The nanobody covered a patch of a Clostridia N-acetyltransferase made up of an N-terminal strand, a neighboring helix and their surroundings. Its CDR3 paired with the strand, while CDR1, CDR2 and the framework lay on and around the helix. All structures and binding changes came from prediction, not laboratory measurement.

Target sequence: MEPMKFEFYRHVSQDEPRLLAALSLYAASFPEHEQRLFCDLAAALSDPAFFSESIWQGETLLGLLFYWKYGAGNCYVEHFAVNPALRGRSIGSGILSSFCAQHPLSVLEIDPLADEVSVRRKGFYERLGFCLNPYEHQHPPYRVGNAPHPLLVMSWPRVLKQTEYSEFTEFLSHRVMRYSLGNTGKTAEK

Starting nanobody: DVQLVESGGGLVQPGGSLRLSCAYSGSTYNIKFIDWYRQAPGKERELVAGIWRNFRTGADSTNYADSVKGRFTISRDSAKNTVYLQMNSLKPEDTAVYYCNAFQKVNNILKEYWGQGTQVTVSS

Predicted structure:
Amino acid sequence: MEPMKFEFYRHVSQDEPRLLAALSLYAASFPEHEQRLFCDLAAALSDPAFFSESIWQGETLLGLLFYWKYGAGNCYVEHFAVNPALRGRSIGSGILSSFCAQHPLSVLEIDPLADEVSVRRKGFYERLGFCLNPYEHQHPPYRVGNAPHPLLVMSWPRVLKQTEYSEFTEFLSHRVMRYSLGNTGKTAEK
Amino acid sequence: DVQLVESGGGLVQPGGSLRLSCAYSGSTYNIKFIDWYRQAPGKERELVAGIWRNFRTGADSTNYADSVKGRFTISRDSAKNTVYLQMNSLKPEDTAVYYCNAFQKVNNILKEYWGQGTQVTVSS
């Protein structure tokens, strides 16, 4: 039997049909306060550090992977979601493990451990080799009127050193969140 | 292409042991993770154990489902292109078809490979 094949497409334009399909999954997969406004997302596509990818099997959307490259090839996985019909299968772990194997350091954020879902998601990442970090961490708001929200940091293949955490938070605050609040590129303060 | 072939399954009494093998062959470069899954009748397929190579150190890392920790050990013999699952202290609830699984990414294409499975039956 032929192996299952999955194709990654990198998006660079807001008008791409595959991106638009992935944005439907995006809207369904994350709470509103974790979602970038469409205008901010569109602006981010022009940033060479931002990678907006969708993963497909033929004409079926399997998932999305929106991430940033910073420093010496480090990656920040900002949004990762798998088609709900495929949850509980190996594909999510296959996507993320293949991604991590290609980069020296990967960073992501998870919800605080407050319920069965958040605990299960931590377990998913730990099985892939992600390590929980000890740093108190908040994510800046994407939308006007929202407060920063607490998240836990996880990293692959090891816990971040303090200097690496500082580099990540500087990049998050000054580059990633430049595309937030509908203020795309106009008001970044250092 | 990659082939995965499981072997080592069989019938065993509770408390017994088995060692499963997953031989991988073909164009196997860039395979970093190899996992064992199992599927009992009427249940969803579940992860049992995984092994992956740390690209910085070259050392293997492993993880296990809670239900098998302390009883099962996953290991790799890279010279033989084989991953093993040593199963000790077997219980009736370990009865399942055991599958190995691997992913390989080349450029923008990710491929998922499954073996055909090997039956493990634990009964008195």

Numbering runs sequentially along each chain. Substituted residues belong to the binder, and the baseline is the best design so far.

## Candidate 1

Lys32Phe and Lys111Val replaced lysines lying against target Ala101 and against target Pro3 and Lys5, respectively. The bottom line was improved predicted binding, and the pair entered the baseline.

Binder Phe32 kept target Ala101, while Val111 kept only target Lys5. A more hydrophobic helix contact or less positive charge beside that lysine may have helped, but neither was tested alone.

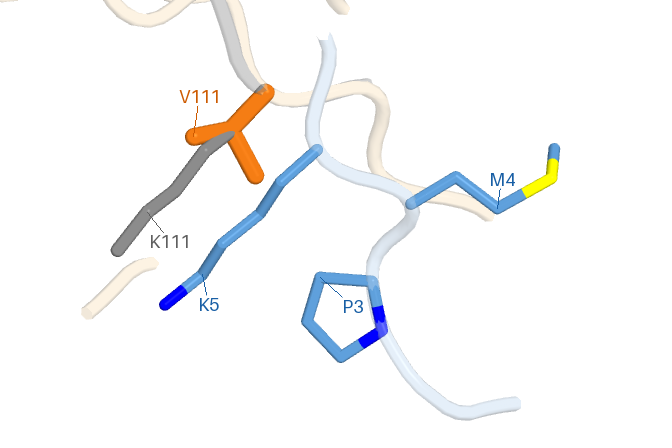
Lys111Val beside target Pro3, Met4 and Lys5, with the old side chain gray, the new one orange and target residues blue. The close-ups each come from a single predicted structure, whose polar contacts are dashed; a bond that most other predictions lack is treated as absent in the text.

## Candidate 2

Phe33Arg, Asn108Gly and Val111Asn changed residues touching target Ser97 and Leu128, Phe8, and Lys5, respectively. With these included, the binder was predicted to fall far short of the baseline.

Binder Arg33 hydrogen-bonded to target Ser93 but left Leu128. Both new CDR3 residues only grazed the strand, and the hydrogen bonds to target Phe8 disappeared, suggesting loosened pairing.

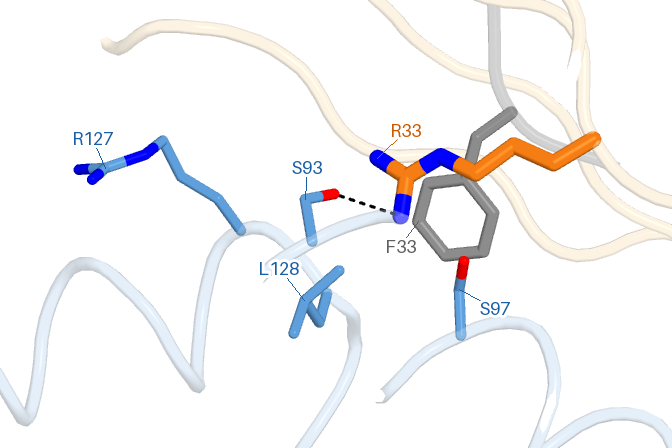
Phe33Arg with target Ser93, Ser97, Arg127 and Leu128.

## Candidate 3

Trp52Phe changed a CDR2 ring resting on target Leu128, Gly129 and Trp156, and Val111Ile changed a neighbor of target Lys5. Placed in the baseline, they left predicted binding about where it was and were not adopted.

The smaller ring kept target Trp156 and shifted onto Ser97, Cys100 and Ala101, perhaps an even trade. Binder Ile111 still touched target Lys5.

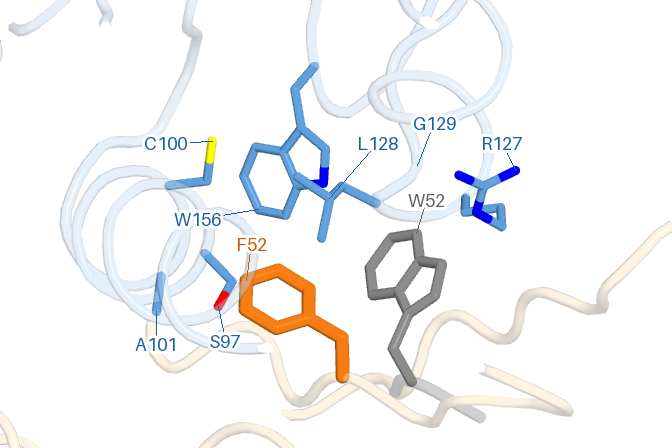
Trp52Phe with target Ser97, Cys100, Ala101, Leu128 and Trp156.

## Candidate 4

Lys105Phe, Ile109Gln and Tyr113Met altered CDR3 contacts with target Phe8 and Ser98, Lys5 and Glu7, and Pro3, respectively. When they were tried, binding dropped sharply, per the model.

No reliable pose emerged, so contacts could not explain the loss.

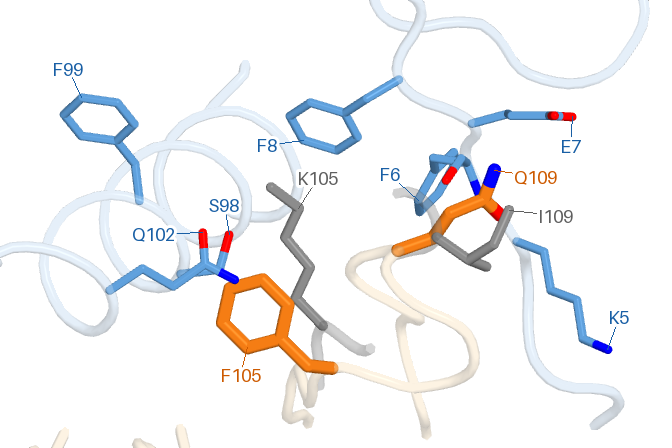
Lys105Phe and Ile109Gln laid onto the baseline pose, near target Lys5, Glu7, Phe8 and Ser98.

## Candidate 5

Phe103Leu and Tyr113Leu replaced CDR3 rings, the first on target Ser90, Ile91 and Gly94, the second on target Pro3. Relative to the baseline, they greatly weakened the predicted association.

The binder could not be placed with confidence. Leucine may have been a poor stand-in for a flat ring at either site.

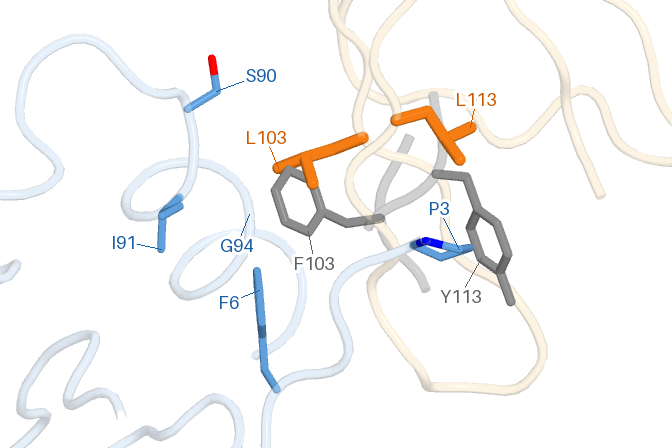
Phe103Leu and Tyr113Leu with target Pro3, Ser90, Ile91 and Gly94.

## Candidate 6

In CDR1, Phe33Trp enlarged the ring on target Ser97 and Leu128, and Asp35Thr replaced the salt-bridge partner of target Arg127. The net result was poorer predicted binding.

Binder Trp33 additionally reached target Ser93 and Gly94, but Thr35 found no stable partner. The lost salt bridge, the added bulk or both could have been responsible.

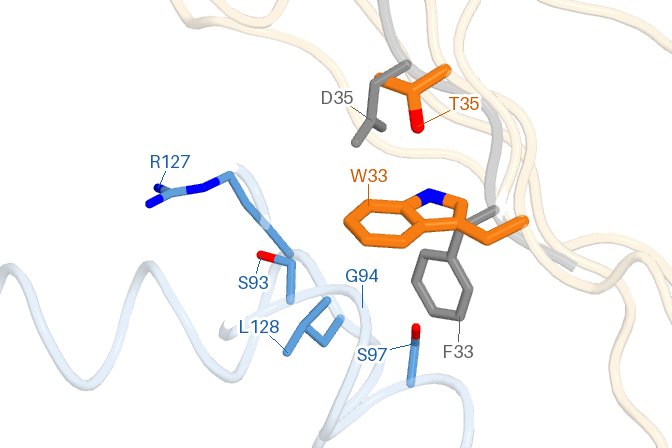
Phe33Trp and Asp35Thr with target Ser93, Gly94, Ser97, Arg127 and Leu128.

## Candidate 7

Phe32Tyr and Val111Lys, facing target Ala101 and Lys5 respectively, accompanied Glu112Lys. The glutamate had paired with the backbone of target Met4, touched Phe6 and hydrogen-bonded to Ser90. As long as it carried all three, the binder was expected to trail the baseline by a wide margin.

Its pose was uncertain. Added positive charge near target Lys5 may have disfavored strand pairing.

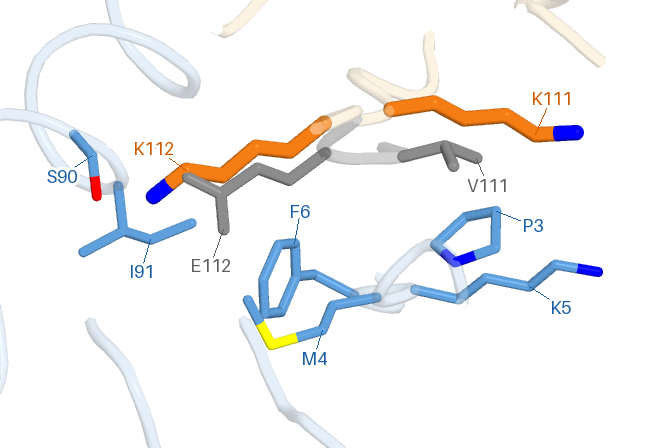
Glu112Lys and Val111Lys laid onto the baseline pose, near target Met4, Lys5, Phe6 and Ser90.

## Candidate 8

Phe33Leu shrank the residue on target Ser97 and Leu128. Alongside it, Trp52Phe and Val111Ile revisited the contacts around target Trp156 and Lys5. Placed in the baseline, the trio shifted predicted binding favorably and was carried forward.

Binder Leu33 only brushed target Ser97, Phe52 again moved onto the helix, and binder Asn54 gained a hydrogen bond to the backbone of target Cys100. Only Phe33Leu distinguished this from candidate 3, so it made the difference in this setting, possibly by letting CDR2 settle against the helix.

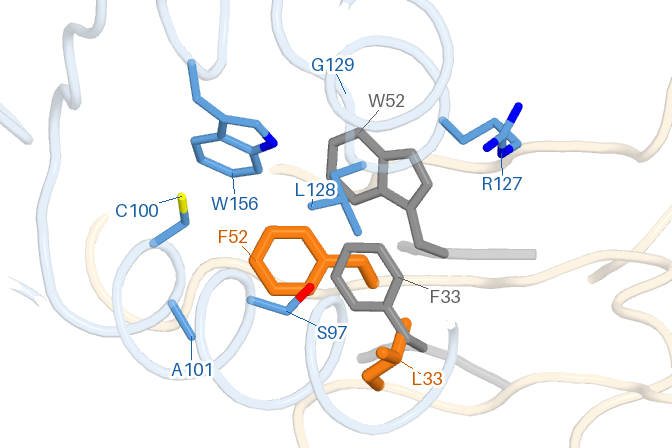
Trp52Phe and Phe33Leu with target Ser97, Cys100, Ala101, Leu128 and Trp156.

## Candidate 9

Leu33Phe restored the ring beside target Ser97, and Asn108Asp changed a residue hydrogen-bonded to target Phe8. On trying them, modelled binding fell.

Binder Phe33 rested on target Ser97. Binder Asp108 kept its backbone pairing but lost the side-chain hydrogen bond, plausibly because aspartate lacks the amide donor. The reversion alone might have explained the decline, however.

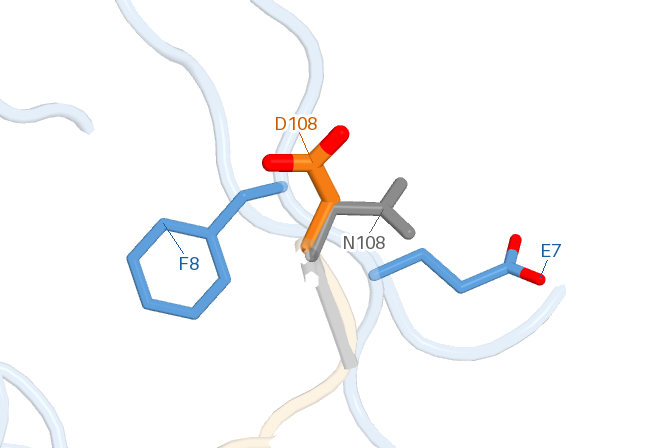
Asn108Asp with target Glu7 and Phe8.

## Candidate 10

Asn54Ser shortened a CDR2 residue hydrogen-bonded to the backbone of target Cys100 and His103. Leu110Phe enlarged one nestled among target Phe6, Phe8, Gly94 and Ile95. Compared with the baseline, the computed association was much weaker.

Binder Ser54 had no lasting contact, and Phe110 held the strand but exchanged target Gly94 and Ile95 for Ser98. Serine may have been too short, or phenylalanine too large.

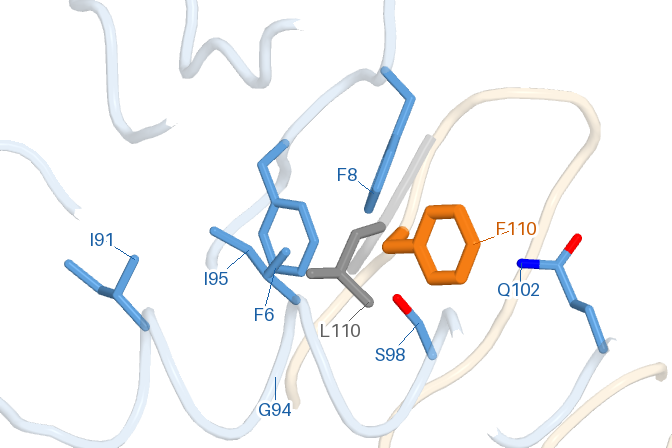
Leu110Phe with target Phe6, Phe8, Gly94, Ile95 and Ser98.

## Candidate 11

Arg56Lys, Phe103Tyr and Lys105Thr changed residues lying on target Gln102 through Pro104, Ser90 and Gly94, and Phe8, respectively. The bottom line was far poorer predicted binding.

Binder Lys56 lacked arginine's hydrogen bond to the backbone of target Gln102. Binder Tyr103 hydrogen-bonded to target Ser90, and Thr105 left the strand to bond with target Ser98. The new polar contacts apparently did not repay what was lost.

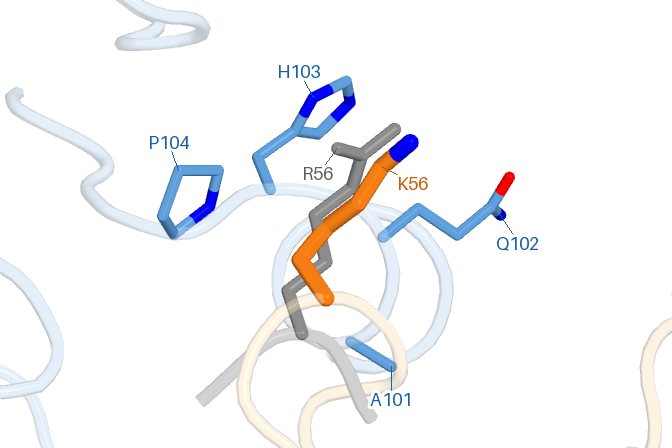
Arg56Lys with target Ala101, Gln102, His103 and Pro104.

## Candidate 12

Phe55Ile and Arg56Asn altered CDR2 residues bonded to the backbone of target Ala101 and Gln102, while Ile109Ser altered one spanning target Lys5 and Glu7. With these present, the binder was expected to underperform the baseline severely.

Binder Ile55 kept its backbone bond and Ser109 hydrogen-bonded to target Glu7, but binder Asn56 scarcely reached the target. Binder Asn54 and Asn108 also lost hydrogen bonds, suggesting that both loops had loosened.

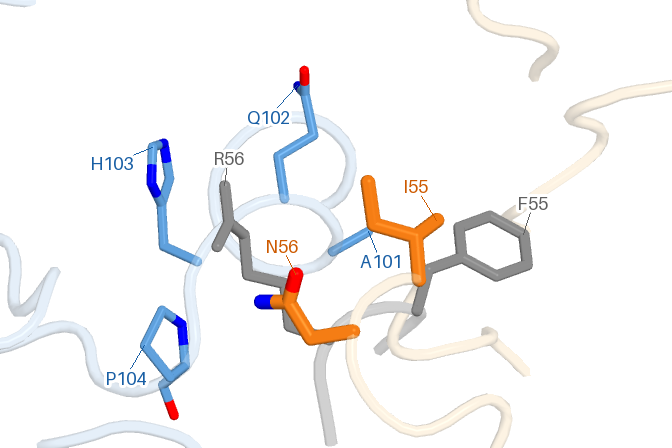
Arg56Asn and Phe55Ile with target Ala101 through Pro104.

## Candidate 13

Phe55Ile, Ile109Val and Glu112Pro changed the partners of target Ala101, Lys5 and Glu7, and Met4 and Ser90, respectively. Introduced into the baseline, they shifted predicted binding strongly for the worse.

Binder Pro112 lost the hydrogen bonds to target Met4 and Ser90, probably because proline has neither a backbone NH nor a polar side chain. Binder Ile55 also lost its backbone bond, and Val109 no longer reached target Glu7.

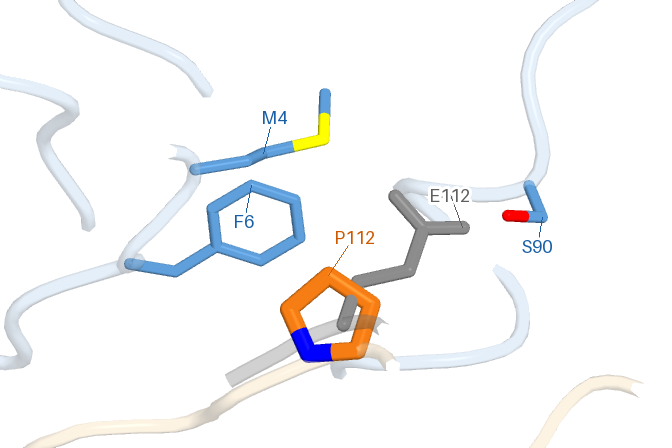
Glu112Pro with target Met4, Phe6 and Ser90.

## Candidate 14

Phe32Arg replaced the ring on target Ser97, Ser98 and Ala101, while Asn108Gly and Glu112Phe changed residues paired with target Phe8 and Met4. When they were tried, computed binding fell steeply.

There was no dependable pose to interpret, although disturbing both ends of the paired strand was a plausible cause.

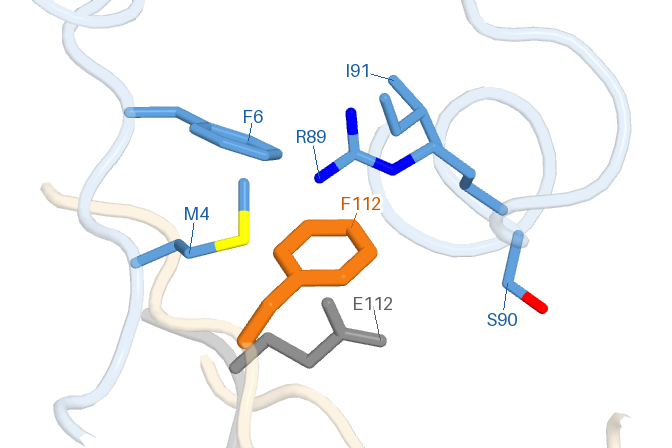
Glu112Phe with target Met4, Phe6, Arg89 and Ser90.

## Candidate 15

Asn30Gly changed a CDR1 residue with no regular partner, and Phe52Met replaced the ring on target Ser97, Cys100, Ala101 and Trp156. Relative to the baseline, they did not appreciably alter the predicted association and were not kept.

Binder Gly30 stayed unengaged, and Met52 retained all but target Cys100, suggesting that a flexible hydrophobic side chain could serve here.

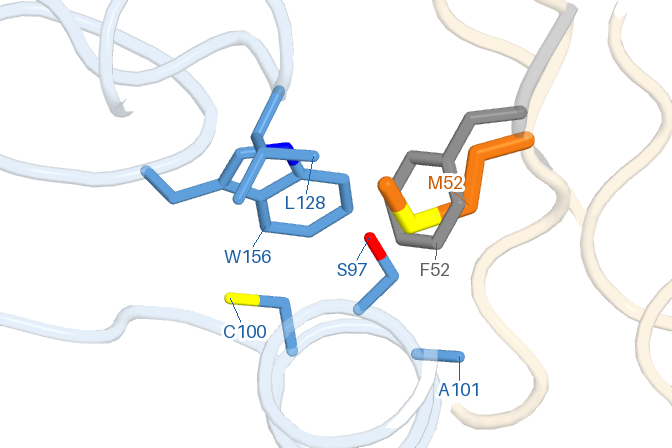
Phe52Met with target Ser97, Cys100, Ala101 and Trp156.

## Candidate 16

Phe103Glu and Tyr113Phe changed the rings on target Ser90 and Gly94 and on target Pro3, respectively. The upshot was much poorer predicted binding.

Binder Phe113 still covered target Pro3, but binder Glu103 hardly met the helix, and Glu112 lost its hydrogen bond to target Ser90. A charge in place of the packed ring seemed the likelier cause, though it was not isolated.

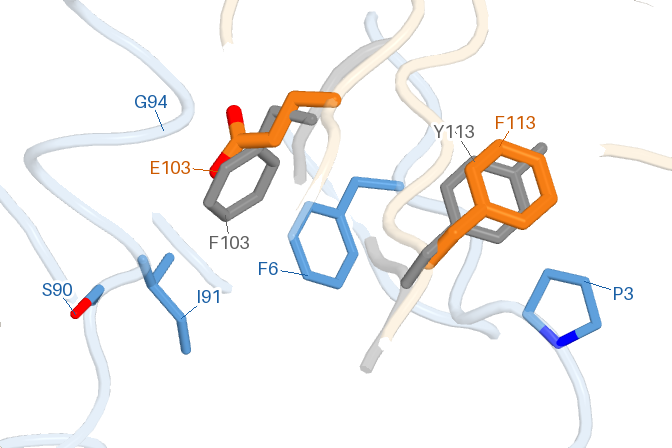
Phe103Glu and Tyr113Phe with target Pro3, Phe6, Ser90 and Gly94.

## The resulting design

Candidate 8 was the best overall, differing from the start by Lys32Phe, Phe33Leu, Trp52Phe and Lys111Ile. Its predicted binding was far better than the starting nanobody's, with moderate confidence in the modelled interface.

Final sequence: DVQLVESGGGLVQPGGSLRLSCAYSGSTYNIFLIDWYRQAPGKERELVAGIFRNFRTGADSTNYADSVKGRFTISRDSAKNTVYLQMNSLKPEDTAVYYCNAFQKVNNILIEYWGQGTQVTVSS

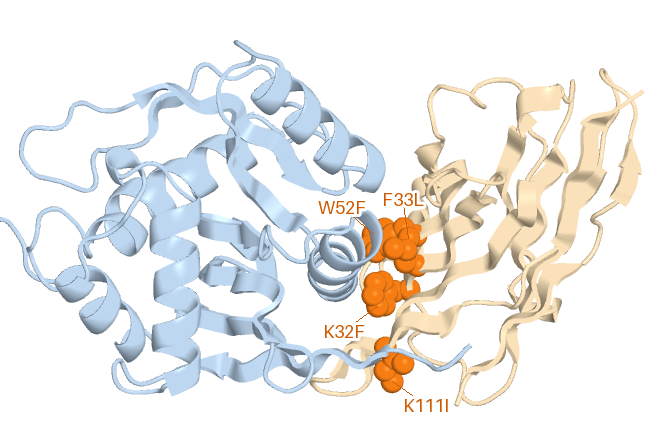
The final complex, with the target pale blue, the binder pale orange and side chains that differ from the start as orange spheres.

Along the target's Met4 to Phe8 strand, the predictions favored backbone pairing through binder Asn108, Leu110 and Glu112, with aliphatic side chains at 109 and 111. Nearby, they favored keeping binder Phe103, Lys105 and Tyr113.

Around the target's helix, they favored phenylalanine at binder position 32, the smaller leucine at 33, and phenylalanine or methionine at 52. Binder Asn54 and Arg56 supplied hydrogen-bond donors to the backbone at the helix end, and Asp35 appeared worth retaining.

The changes to avoid, all inferred from combined substitutions, were glycine at binder position 108, extra bulk at 33 or 110, shorter side chains at 54 or 56, and the tested replacements for Phe103 and Glu112.